Mutating a nanobody against a YlxR family protein

The target, a YlxR family protein from Bacillota: MDAGNKNPGGAGAPKKDSQPKKKTKRVPERRCIGCGETKPKPELIRVVRSPDGEVFIDPTGKKSGRGAYICRKSTCLKRSFKSKQLGRNLNCGIPEEVLKRLSEEIADVLAAGESTK

The starting nanobody: EVQLAESGGGLVEPGGSLRLSCAASGRTFGIVSMGWGRQAPGKQRELVATITSSGRTNYVDSVKGRFTISRDNAKNTVYLQMNSLKPEDTAVYYCNAVRIDDDYFQPPSWGQGTQVTVSS

A model of the two together, with the target as the first chain:
Amino acid sequence: MDAGNKNPGGAGAPKKDSQPKKKTKRVPERRCIGCGETKPKPELIRVVRSPDGEVFIDPTGKKSGRGAYICRKSTCLKRSFKSKQLGRNLNCGIPEEVLKRLSEEIADVLAAGESTK
Amino acid sequence: EVQLAESGGGLVEPGGSLRLSCAASGRTFGIVSMGWGRQAPGKQRELVATITSSGRTNYVDSVKGRFTISRDNAKNTVYLQMNSLKPEDTAVYYCNAVRIDDDYFQPPSWGQGTQVTVSS
Repeated sequence: MDAGNKNPGGAGAPKKDSQPKKKTKRVPERRCIGCGETKPKPELIRVVRSPDGEVFIDPTGKKSGRGAYICRKSTCLKRSFKSKQLGRNLNCGIPEEVLKRLSEEIADVLAAGESTK
Repeated sequence: EVQLAESGGGLVEPGGSLRLSCAASGRTFGIVSMGWGRQAPGKQRELVATITSSGRTNYVDSVKGRFTISRDNAKNTVYLQMNSLKPEDTAVYYCNAVRIDDDYFQPPSWGQGTQVTVSS
């Protein structure tokens, strides 16, 4: 799938004789608010502010609320906090206590993602 | 490298209790979380409980009120007190630890596991 070919399935049967190619959908990408780079969504962690005002790590991406994405690096979380991007993107203040808790929650997400091994 | 050594598993009757221990050794600085996962036969391993270096705990819903995780900072050891055990708790229990090294979260380290069997 490229930008200019959004037709559903490769319906045409052109002369494709050595096209091993990629018929898979592209993985969605998001921008990390810490470093500014765009990466595939599975390489990122969503931080969300729920409608009730709580800020936490959303590992499935399905929690309701205002969200932003960061790399799975402590430096990106720390950078997003220092640059005010975390608070700006979530539209709330972020105390240092919350920053520490978010770092610990990321560690939990990483452990849960490895539990299938 | 963090090495994790679990102990305390065994056979217990429904309603009984066990206390698991996990000692971390090797490169233990930078640990931000330790915890327990479990894997029943034919199932994927699931995270059961975690405790952070600041003492914050988390539990999967199925064990809340029955299991308690704690840590001994001086020994780099975490414990899982498991009360009111049910046959559904039968699994191999694995200790884990997550470290930050050079500002990067490292992949979780896992121990060898200890068998817990709750016979009905």

The site lay mainly on the target's helices. One stretch, from E97 to S115, mixed charged residues with small and hydrophobic ones. The rest comprised C71 to K73 in a loop, the helical S74, T75 and L77, and I45 on a strand.

All structures and effects here were computed by prediction, not measured. Each variant was compared with the parent sequence, the best design up to that point. Mutations are always in the binder, which is numbered sequentially rather than by an antibody scheme. The starting nanobody could not be placed reliably on the target.

The first variant, R56S in CDR2 with F105W in CDR3, was predicted to bind about as well as the parent sequence. It removed a positive charge and enlarged an aromatic ring, but neither design docked convincingly, so contacts could not be compared. The parent stayed.

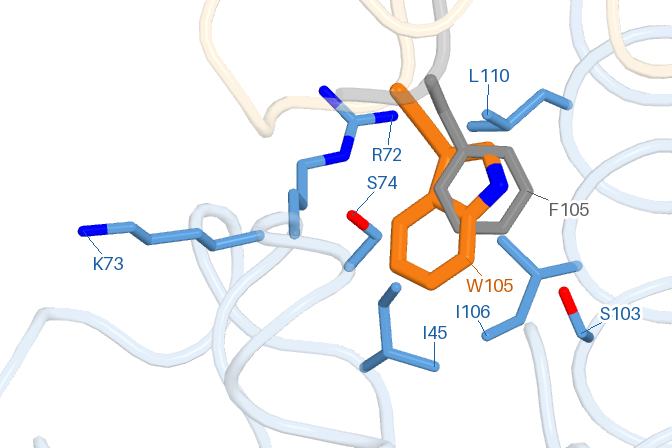
F105W near target I45, R72, K73, I106 and L110, with the old side chain gray, the new one orange and target residues blue. Here and below, any dashes link polar atoms that lie close in one sampled model; the text goes by what most predictions agree on, which may be fewer bonds.

In the model, S33R appeared to leave the binder worse at binding. A small CDR1 side chain became long and charged, but without a trustworthy pose the cause was unclear.

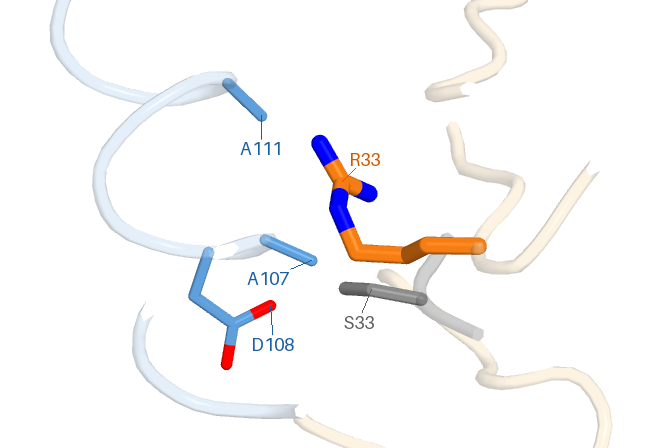
S33R beside target A107, D108 and A111.

For N96R with Y104R, the computed effect on binding was negative. Both put positive charge into CDR3, and one removed an aromatic ring. Placement remained uncertain, and neither could be blamed alone.

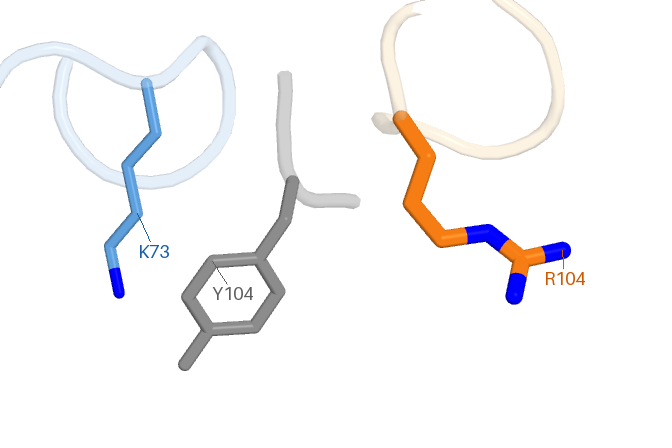
Y104R beside target K73.

Introduced into the parent sequence, S53Y loosened predicted binding. It added a bulky ring to CDR2, though there were no dependable contacts to show whether bulk was the problem.

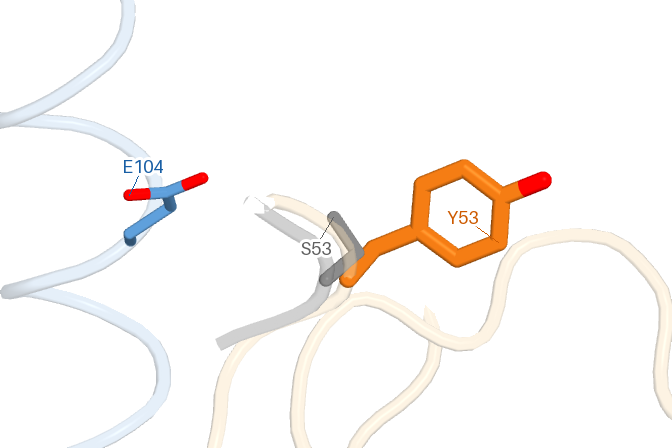
S53Y beside target E104.

T50A pushed predicted binding downward. Alanine lacks threonine's hydroxyl, so this CDR2 side chain could no longer form a hydrogen bond. The pose was too uncertain to confirm that this mattered.

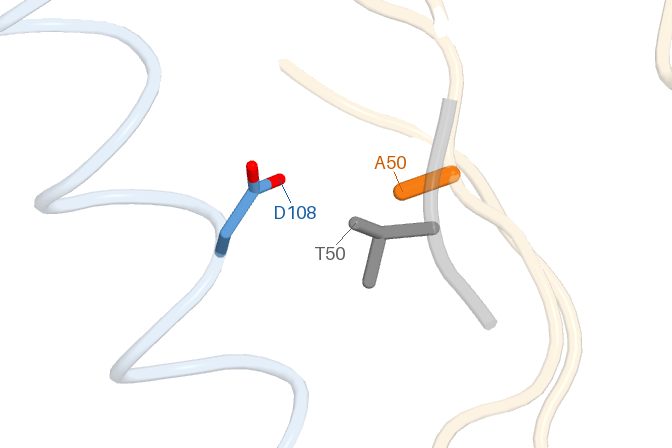
T50A beside target D108.

Modeling suggested that, with F105S, the binder lost affinity. A large hydrophobic ring in CDR3 gave way to a small polar group, again with no reliable contacts to explain the loss.

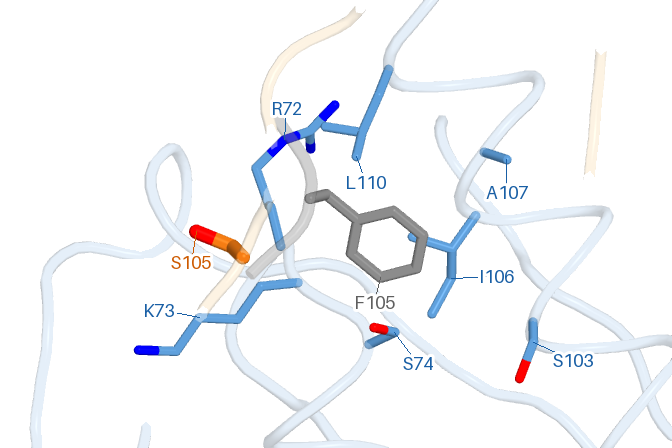
F105S near target R72, K73, I106 and L110.

The V32H and D103L variant was expected to bind less tightly than the parent sequence. It made CDR1 more polar and removed an acid from CDR3, and its docking remained unresolved. The starting sequence was still the parent.

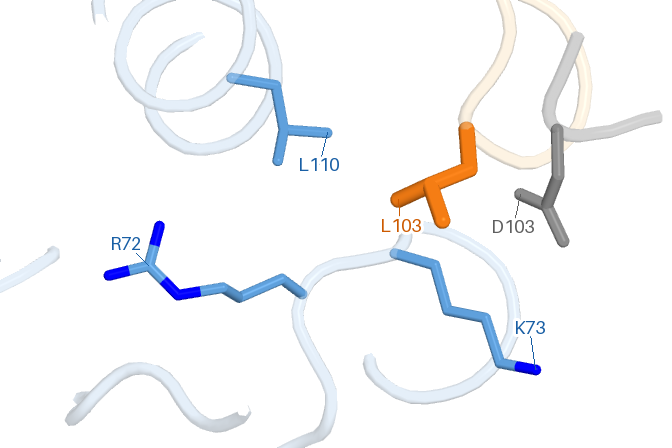
D103L near target R72, K73 and L110, with the old binder laid onto the new pose.

In the model, T52H appeared to make the binder much better at binding. A well-defined pose emerged, in which this CDR2 histidine lay against target E104 and hydrogen bonded to target D108. Histidine reaches farther than threonine and offers both a flat surface and a hydrogen bond donor, which plausibly suited these neighboring acids. This variant became the parent.

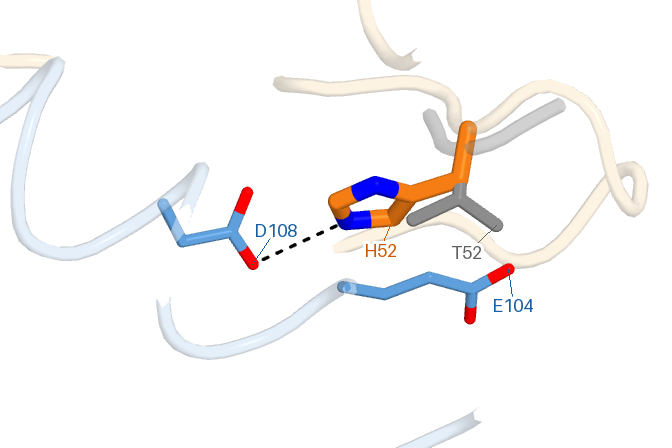
T52H beside target E104 and D108.

For I100Q with F105Q, the computed outcome was strongly negative. In the parent's CDR3, I100 only grazed target S103, whereas F105 rested against target K73, S74, I106, A107 and L110. With both glutamines, the pose became unreliable. Losing the ring from that largely hydrophobic patch was the likelier cause, though it was not isolated.

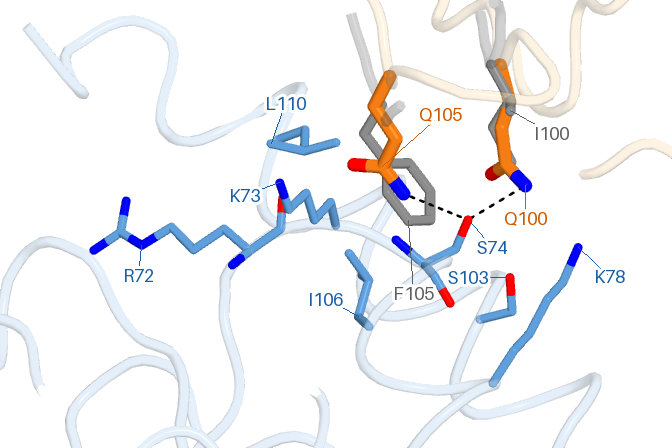
F105Q and I100Q near target K73, S74, S103, I106 and L110.

Built into the parent sequence that now carried H52, R56S with F105W greatly tightened predicted binding. Binder R56 had formed a salt bridge with target E104 but also lay against the like-charged target R101. Serine kept a hydrogen bond to E104 without that neighbor. The tryptophan reached further, to target I45, R72 and L77, and made a backbone-to-backbone hydrogen bond with R72. The backbone of binder D103 also gained a hydrogen bond to target S74.

The larger ring probably filled the patch better, although the two mutations shared the credit. The same pair had made little difference in the starting sequence, which suggests that its value depended on H52 settling the pose. Both were carried forward.

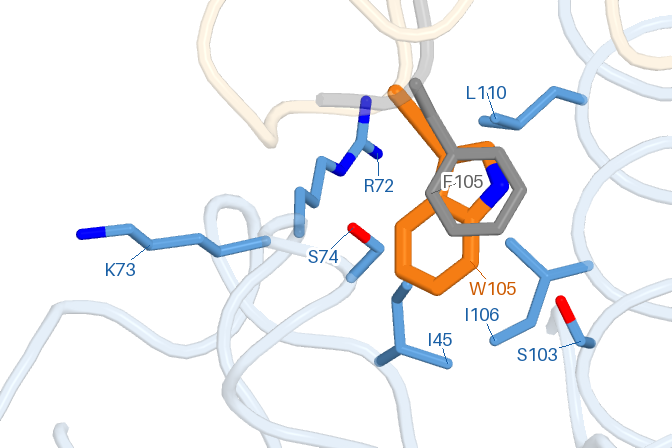
F105W among target I45, R72, K73, S74, I106 and L110.

Y104Q with P108N drove predicted binding sharply downward. The binder's tyrosine had lain along target R72 and K73, whose long side chains suit an aromatic face, while glutamine only brushed target K73 and S74. Binder P108 had rested on target L110, A111 and E114, and asparagine kept the last two and hydrogen bonded to the backbone of L110. Meanwhile, binder W105 lost target I45, L77 and its backbone bond to R72, so the pair may have unseated the loop.

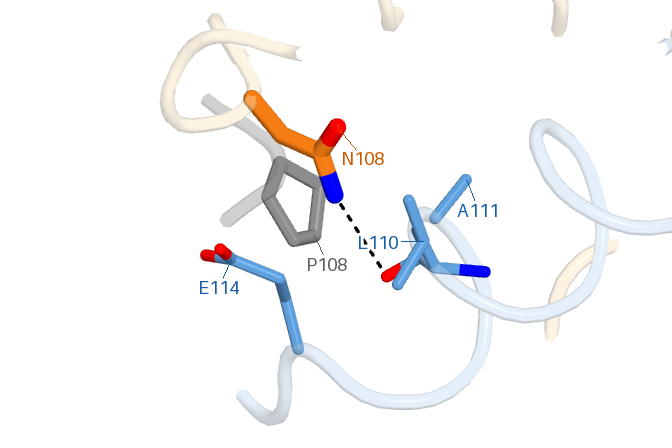
P108N beside target L110, A111 and E114.

Modeling suggested that, with S54L and W105Q, the binder lost much of its affinity. Leucine could not supply the hydrogen bond from binder S54 to target E104, and glutamine could not replace tryptophan's broad packing surface. With both CDR2 and CDR3 altered, no dependable pose remained.

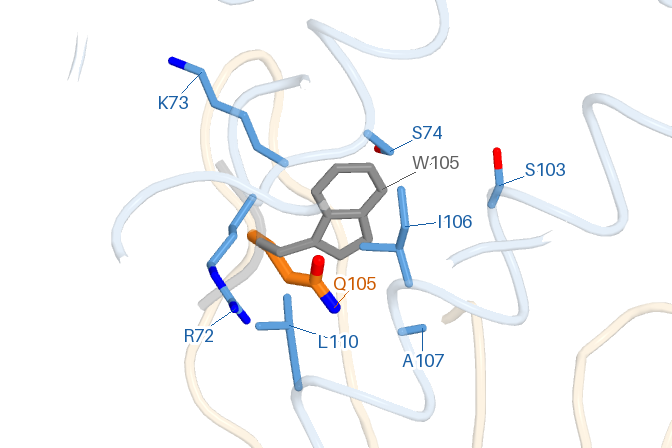
W105Q near target R72, K73, S74, I106 and L110.

The S33N and Y104I variant was expected to bind far less tightly than the parent sequence. Where serine had scarcely reached target A107, asparagine hydrogen bonded to its backbone and to target D108. Isoleucine, however, kept only faint contact with target R72 and K73. The new hydrogen bonds did not rescue the variant, and the missing tyrosine ring was again a suspect.

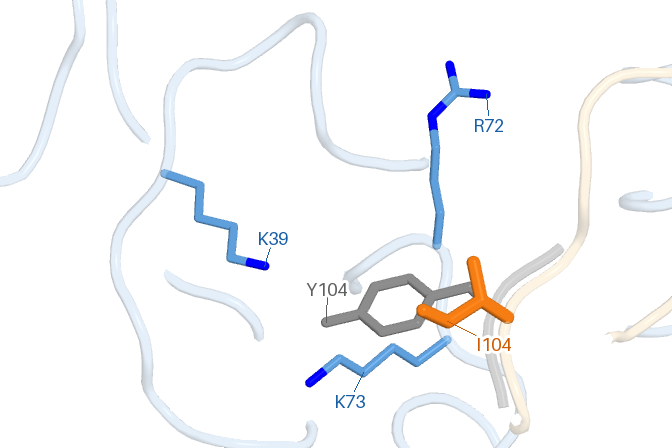
Y104I near target K39, R72 and K73.

In the model, S54G with S56I appeared to weaken binding. Both binder serines had hydrogen bonded to target E104. Glycine made no lasting contact, and isoleucine merely leaned on the acid. Binder L47 and T50 gained packing on target D108, but this apparently did not make up for depriving a carboxylate of two polar partners.

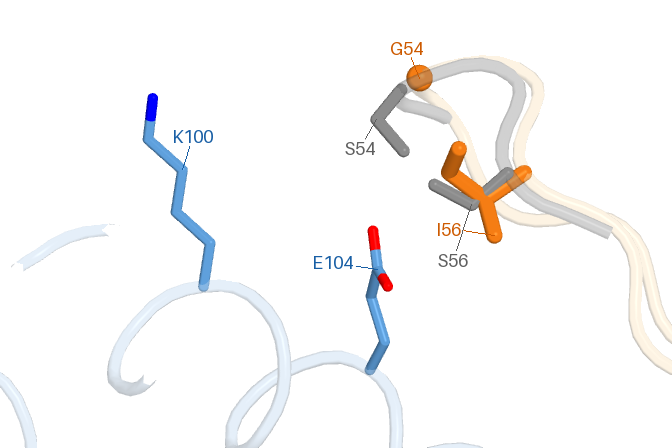
S56I and S54G near target K100 and E104.

For N96S with P108I, the computed effect on binding was a large loss. Binder N96 had had only marginal contact with target A111, while P108 had lain on target L110, A111 and E114. The variant could not be placed reliably. A change in the shape of CDR3 was possible, but the contacts did not settle it.

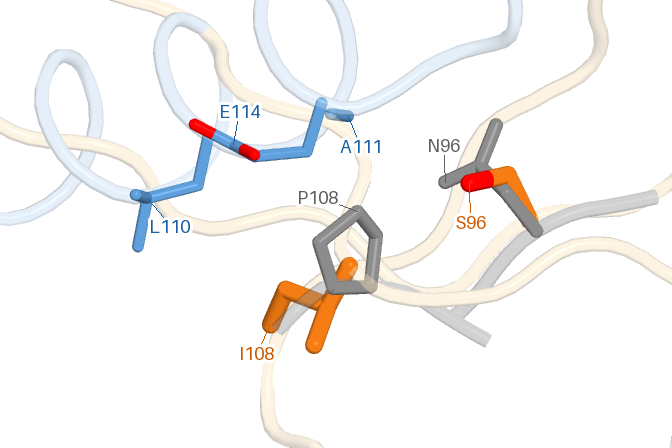
P108I and N96S near target L110, A111 and E114, with the variant laid onto the earlier design's pose.

Added to the parent sequence, S54R with P108L tightened predicted binding. In place of serine's hydrogen bond to target E104, arginine formed salt bridges with both E97 and E104 of the target, despite lying against the positively charged target K100. Leucine made less contact than proline had, only skimming target E114. Elsewhere, binder T50, V98 and W105 gained packing on target D108, A111 and A107, respectively, while binder L47 left A111.

The salt bridges were the most natural explanation, though neither mutation was tested alone. Proline was evidently not indispensable at binder position 108. This variant became the parent.

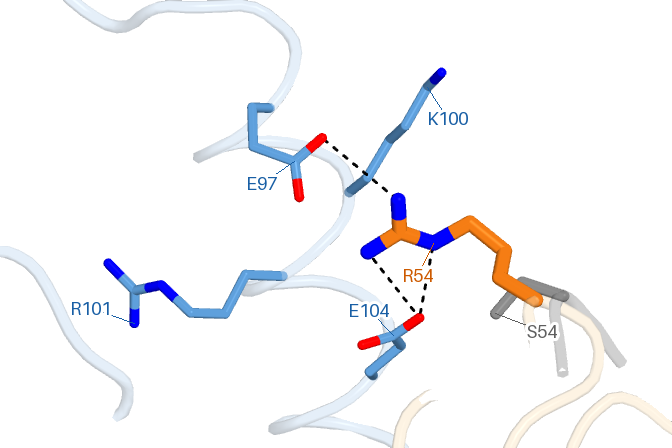
S54R among target E97, K100, R101 and E104.

P107L pushed predicted binding steeply downward. The CDR3 proline had rested on target L110 and E114, whereas leucine sat on target A111 and E114. Binder W105 also lost its backbone hydrogen bond to target R72. Proline restricts the backbone, so it may have held the loop in the shape that presented the tryptophan. The parent was retained.

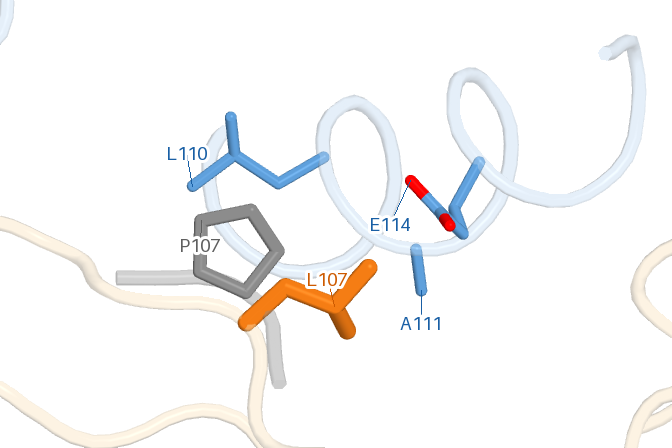
P107L beside target L110, A111 and E114.

The best design overall carried T52H, S54R, R56S, F105W and P108L. It had a well-defined modeled interface and was predicted to bind far better than the start.

Its sequence: EVQLAESGGGLVEPGGSLRLSCAASGRTFGIVSMGWGRQAPGKQRELVATIHSRGSTNYVDSVKGRFTISRDNAKNTVYLQMNSLKPEDTAVYYCNAVRIDDDYWQPLSWGQGTQVTVSS

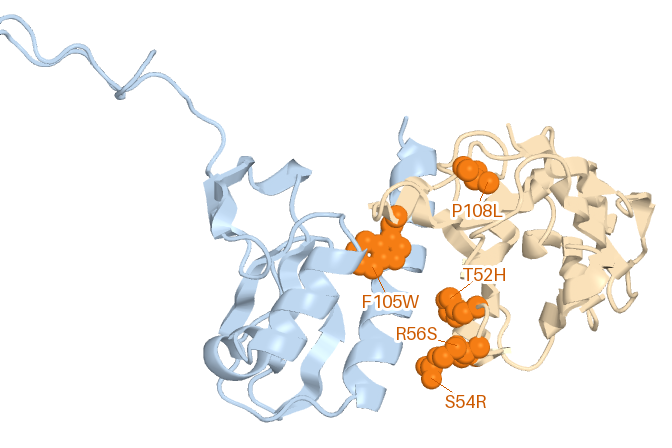
The final complex, with the target pale blue, the binder pale orange and side chains that differ from the start as orange spheres.

The predictions favored a binder that met two kinds of surface. The target's acids E97, E104 and D108 called for hydrogen bond donors and well-placed positive charge in CDR2. Histidine at binder position 52 had the clearest individual support. Around it, binder R54 paired with target E97 and E104, binder S56 bonded to target E104, and binder T50 and N58 bonded to target D108.

The target patch formed by I45, L77, I106 and L110 suited a large aromatic side chain at binder position 105, with tryptophan in the best designs. Binder Y104 covered target R72 and K73, the CDR3 backbone bonded to target R72 and S74, and binder P107 lay on target L110 and E114.

The predictions argued against replacing the aromatics at binder positions 104 and 105, leaving target E104 short of polar partners, or exchanging binder P107 for leucine. Much of that evidence came from paired mutations, so it applied more firmly to the combinations than to any one residue.